The binder covered a largely helical surface of a YecA family protein from Hahella, where leucine, alanine and tyrosine side chains lay among several glutamates. The binder itself was a 65-residue minibinder that met this surface mainly through its second and third helices.

Target sequence: MKELEQLLTASAIQDANWASDLLAHMTTDDDDAVEAANEACSAILAHPDAIAHPRWPELVEAAINASRDFEDVAEEVYGERISFEDDEGGLCQGFDGYSTTYSVALLLGEKTTRAHPQWFDLVLALMDFSDCSEHQAPVVEETILPAILDNYPQWDQLIPHVLEFDAHTFIGDLLPLPQVLSHPDLMQWVEPLTSYRMMVDAVVHPDVAAHERWRELALLVNGDPSIRSYSEYPALQKLLQERGLE

Starting binder sequence: MIVTLKELKEILKEIVSGIDNPLEALFQLFALEKELKVDENDPDYSPEGIRRAVRETMKAFIFSQ

Modelled complex:
């Protein structure tokens, strides 16, 4: 088995054992190598020859699993090393869980990876393995948002999964997009979100307030009595009054 | 030291120019990321942009090997 540093070159991708050797490093219990390996592996997996490799989906899935497994192990074994402060208040070594999830989110956010026939399933796997809110927003922002902006053909099939994964980032980052606002399923997607404080802010957002479907959204959100006590509600009420709906 | 995101990208490239071990390069890039402050008034600033700059530098290094 080659050393990890020998596998992290463009020329190594053509070696017959490249995928097997890389998988062995990504699935090992060696704590010192796992953190650096995940970030470095996600970088080589962006190479066009790696994306074309028959085992690329298996390598990406291993990187996803290593991110989650590393976070669990690192918290138990290396918690002080990853998240501790030294005597000068600096982070001494390693990567936090944000860095490991973020590297895979950036990989799957690249247009070149999106053409892969298993991309959709890998994105679903990434969302399934992310289990804290600080890691959820980067997946939506770095993987899902670029796909919508580039009009990836199946982007709307991702939205129900995003709603289960991180409804707050959906409201904040995706809802104002023209592709989302004009979508026939819009009302179905937002109906469960009417009690969210962020939805009150969203319907007064300039891009939403300028859209032809604003009235539908604003009336749906205003129909939820729970929002009357929110500090954000006066702005929605004012806009409804200005537009003759109250 | 406060830098723009563009200046950060150039500093990252210079740091790795003398390194031939990809893992050493990665550790040095992340160490620099933690110590440099990026101008939040830079029009191109985002916290995500810093992480992208590190990743793109690492990719360029690996792809050149």

All structures and changes in binding described here were computed rather than measured, and reflect how a structure prediction rated each variant's interface. Each round mutated the parent sequence, meaning the best design up to that point. Residues belong to the binder unless identified as the target's.

## Round 1

R51N/K59R left predicted binding about the same, and the parent sequence was kept. In helix 3, the shorter N51 still touched target Y102 but no longer reached target S99. R59 preserved the salt bridge to target E110, while R55 traded its own bridge with that residue for one with target E39. The rearranged polar contacts may have offset those lost.

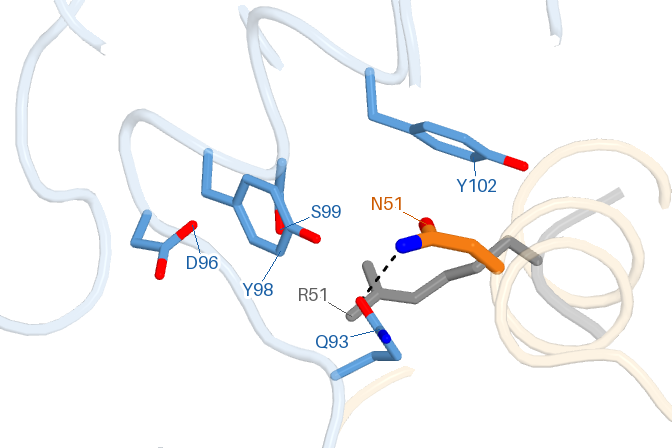
R51N is shown with target Y98, S99 and Y102, with the old side chain in gray, the new one in orange and target residues in blue. Throughout, dashed lines are the polar contacts of just the one model drawn; the text counts only contacts that most of the models share.

## Round 2

F30D/E48D came out level in the prediction and was not retained. In helix 2, D30 replaced aromatic packing against target E39 with a nearby like charge. In the loop, D48 gave up packing and a backbone hydrogen bond with target Y102 and sat near target E142. The contacts did not explain why these apparently unfavorable changes were tolerated.

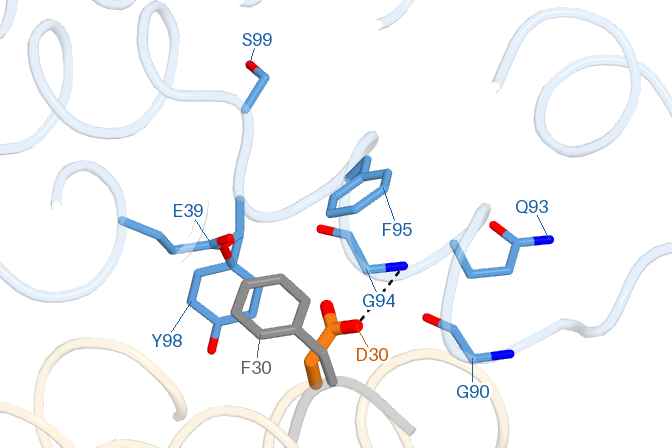
F30D is shown with target E39, F95 and Y98.

## Round 3

With I62F/Q65S, predicted binding was essentially unchanged, so the parent sequence stayed. F62 in helix 3 kept the isoleucine's contacts with target L8 and I44, reached target A40 and A43, and formed a backbone hydrogen bond with target A10. The terminal S65 touched target T9, as the glutamine had. The site appeared to accept a larger hydrophobic group without rewarding it.

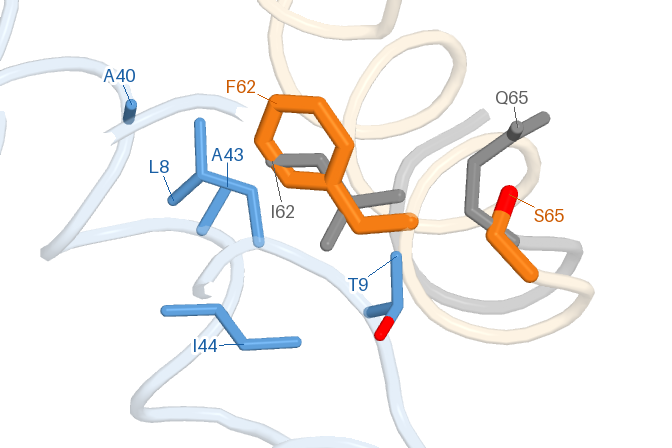
I62F/Q65S is shown with target L8, T9, A40, A43 and I44.

## Round 4

R51L/F63T was a poorer predicted binder and was discarded. In the parent sequence, R51 had rested against target S99 and Y102, and F63 against target A46 and H47. The variant could not be placed reliably on the target. Removing either the charge or the aromatic ring from helix 3 could have been responsible.

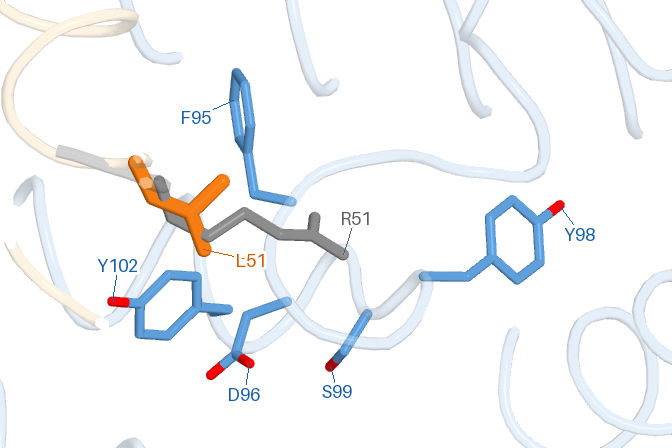
R51L is shown with target Y98, S99 and Y102.

## Round 5

E48R made no appreciable difference to predicted binding and was not carried forward. The loop glutamate had lain close to target E141, whereas arginine formed salt bridges with target E141 and E142. Packing against target Y102 persisted, but the backbone hydrogen bond to it disappeared, possibly cancelling the benefit of better charge pairing.

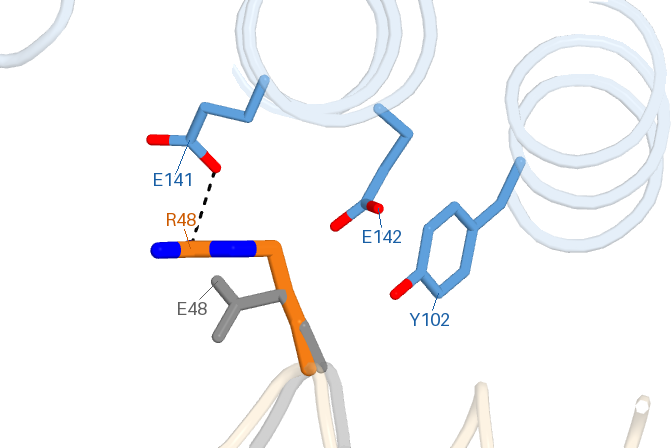
E48R is shown with target Y102, E141 and E142.

## Round 6

P22V/R55K came out behind in the prediction and was dropped. P22 in helix 2 had contacted target E5 and L8. R55 in helix 3 had engaged the target through a hydrogen bond to the S42 backbone, packing with L106 and a salt bridge to E110. Lysine keeps arginine's charge but offers fewer hydrogen-bonding options. The variant's placement was uncertain, however, and neither mutation could be singled out.

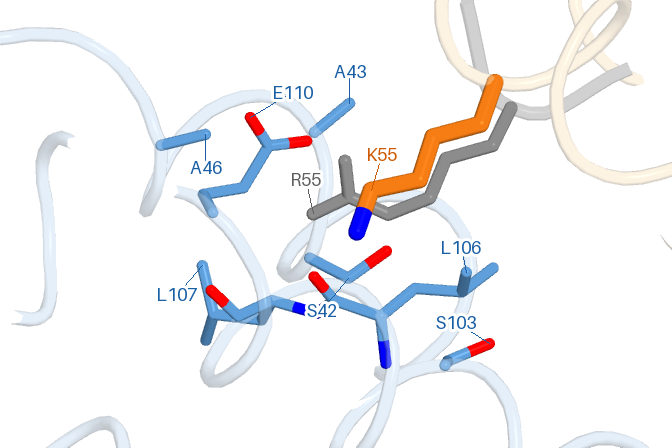
R55K is shown with target S42, L106 and E110.

## Round 7

F30K was a better predicted binder and became the parent sequence. Like the phenylalanine, K30 lay against target E39, but it also formed a salt bridge with it, a plausible source of the gain. Since aspartate had been tolerated here in round 2, a positive charge seemed helpful rather than essential. Elsewhere in helix 2, L23 gained contact with target E5 and L8, while F27 lost target A36.

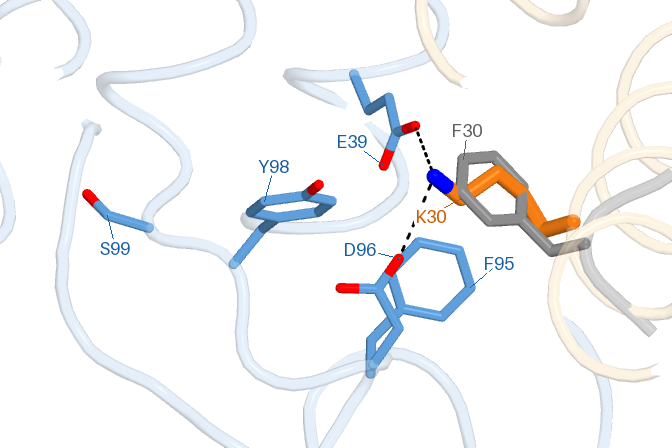
F30K is shown with target E39, D96 and Y98.

## Round 8

Predicted binding was weaker for R51W/M58I, which was set aside. W51 packed against target Y98 and Y102 but lacked the arginine's hydrogen bond to the latter. Further along helix 3, I58 only grazed target A43, where methionine had packed. The binder shifted, and I62 lost its contacts with target T9 and A10. Either the bulky ring or the branched isoleucine may have disturbed the seating of the helix.

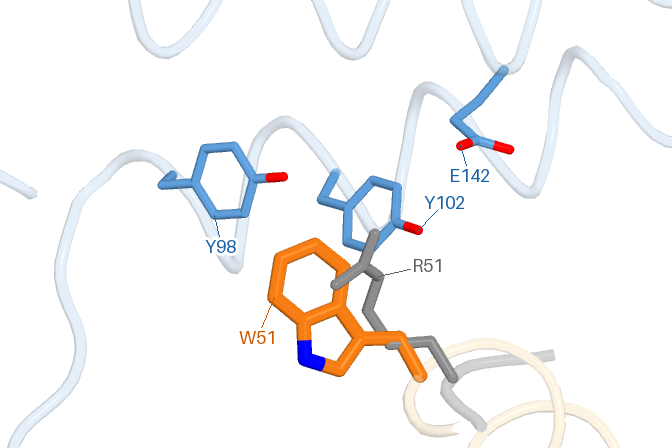
R51W is shown with target Y98, Y102 and E142.

## Round 9

R51F/K59Y fell far behind in the prediction and was rejected. R51 had hydrogen-bonded to target Y102, and K59 had lain across target A43 and A46 while pairing with target E110. No dependable bound arrangement emerged for the variant. Phenylalanine cannot supply such a side-chain hydrogen bond, nor tyrosine the salt bridge, so both mutations may have contributed.

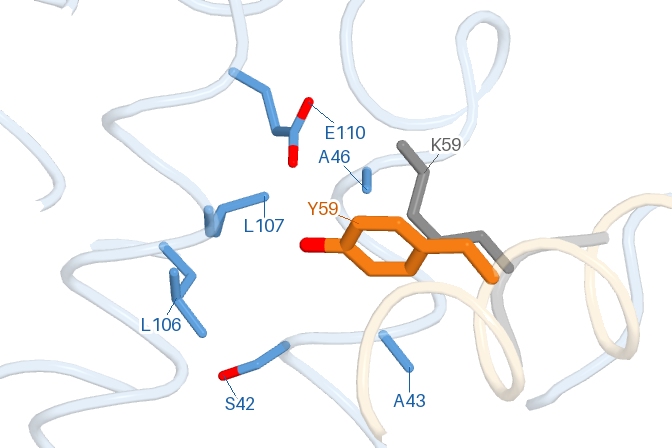
K59Y is shown with target A43, A46 and E110.

## Round 10

P22V on its own gave a poorer predicted binder, and proline was retained. V22 still touched target L8 but lost target E5, and neighboring L23 lost contact with target L8. Proline's constrained backbone may have helped position the start of helix 2. This suggested that P22V had also contributed to the result of round 6.

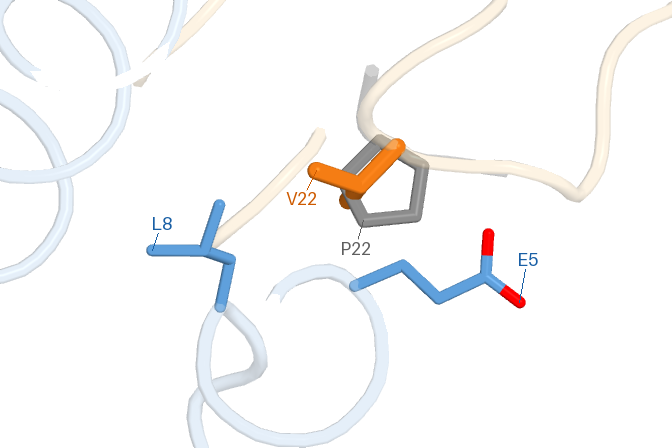
P22V is shown with target E5 and L8.

## Round 11

For F27M/I62K, predicted binding was far weaker, and the parent sequence stood. F27 had made no consistent target contact, whereas I62 had nestled among target L8, T9, A43 and I44. The cost of placing a charge in that mostly nonpolar patch was the likelier cause, although I62K was not tested alone and the variant's binding position remained unresolved.

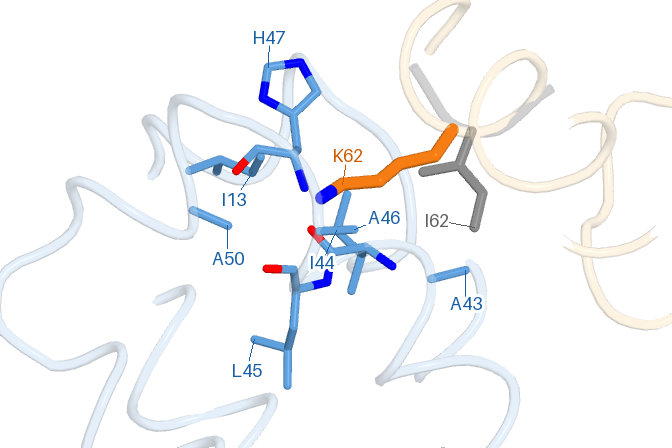
I62K, overlaid on the parent sequence's pose, is shown with target A43, I44 and H47.

## Round 12

L26F/R55F came out ahead in the prediction, and both mutations were carried forward. F26 in helix 2 kept the leucine's contact with target A40 and extended to target E39. F55 surrendered the arginine's hydrogen bonds and salt bridge, instead packing against target S42, A43, L106, L107 and E110. The binder shifted, restoring the contact between F27 and target A36 while separating I62 from target T9 and A10. Broad aromatic surfaces may have suited these alanine- and leucine-containing patches, but the contribution of each ring was not isolated.

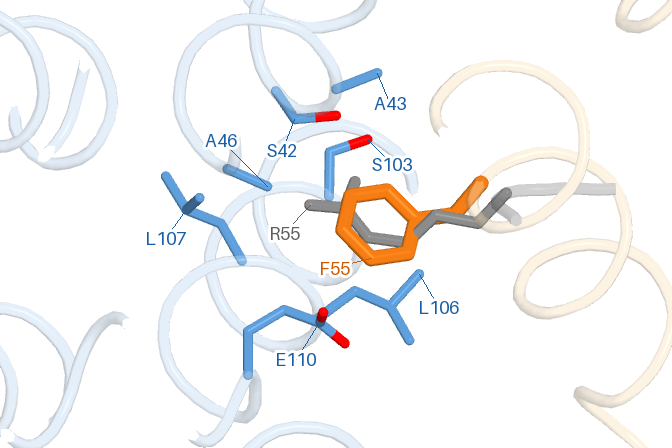
R55F is shown with target S42, A43, L106, L107 and E110.

## Round 13

Predicted binding was stronger with V38L/R52K, which became the parent sequence. Position 38, in strand 2, had no persistent target contact before or after. K52 in helix 3 kept the salt bridge to target E142 and packed against that residue instead of target L106. E48 also gained packing and a hydrogen bond with target Y98. A closer local fit around the lysine was plausible, but an indirect effect of L38 could not be excluded.

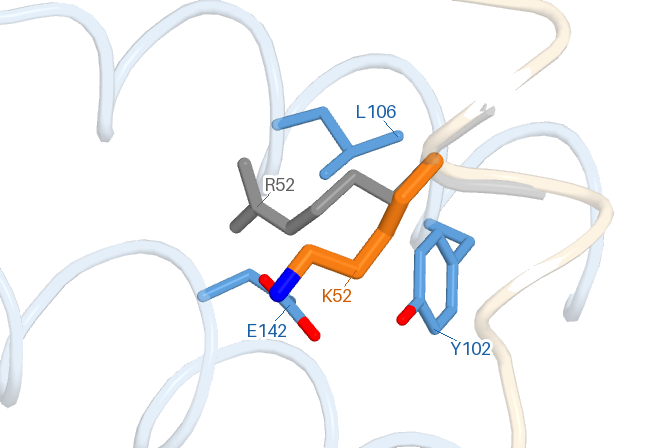
R52K is shown with target Y102, L106 and E142.

## Round 14

E48G/K59R proved a poorer predicted binder and was not kept. G48 lost the contacts with target Y98 and scarcely reached target Y102. R59 maintained the salt bridge to target E110 but lost the lysine's packing with target A43, A46 and E110. K59R had been tolerated in round 1, pointing tentatively to glycine's missing side chain or added flexibility, though the sequence background had differed.

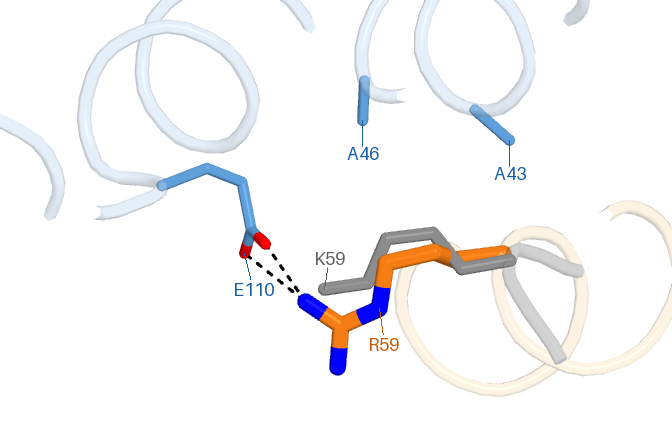
K59R is shown with target A43, A46 and E110.

## Round 15

L23M finished about even with the parent sequence in the prediction and was not adopted. M23 preserved the leucine's contacts with target L4, E5 and L8 and added target A40. Nearby packing increased, while F55 lost target A43. Either hydrophobic side chain appeared adequate at this helix 2 position.

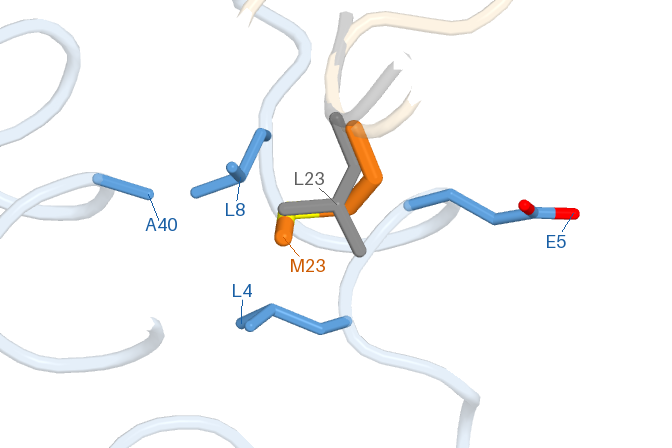
L23M is shown with target L4, E5, L8 and A40.

## Final design and target preferences

The best design came from round 13 and carried L26F/F30K/V38L/R52K/R55F. It was a far better predicted binder than the starting design, and its interface was modelled with confidence.

Final binder sequence: MIVTLKELKEILKEIVSGIDNPLEAFFQLKALEKELKLDENDPDYSPEGIRKAVFETMKAFIFSQ

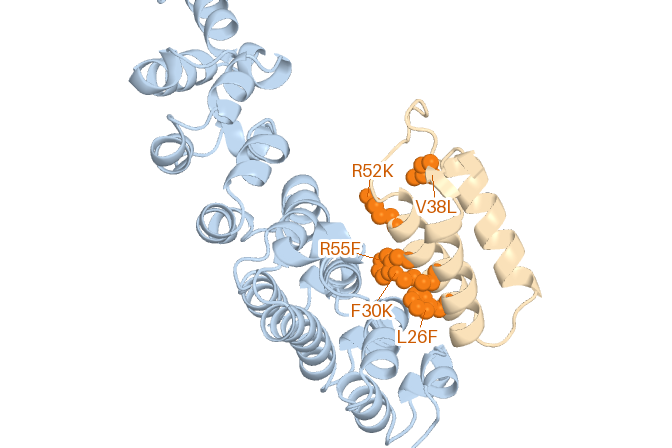
The whole final complex is shown with the target in pale blue, the binder in pale orange and the side chains that differ from the start as orange spheres.

The predictions favored nonpolar packing from both interface helices. On helix 2, this meant proline at 22 and leucine or methionine at 23 against the patch around target L8, with F26 and F27 over target A40 and A36. On helix 3, it meant F55 against target A43 and L106, isoleucine or phenylalanine at 62 against target I44, and F63 beside target A46 and H47. The support for F26 and F55 applied to them as a pair.

Around this packing, the predictions favored lysines at 30, 52 and 59, paired with target E39, E142 and E110, respectively, and polar side chains at 48 and 51 beside target Y98 and Y102. They disfavored valine at 22. On the less direct evidence of paired mutations, they also argued against hydrophobic replacements at 51, glycine at 48, tyrosine at 59, lysine at 62 and threonine at 63. Extra contacts or salt bridges alone did not guarantee stronger predicted binding.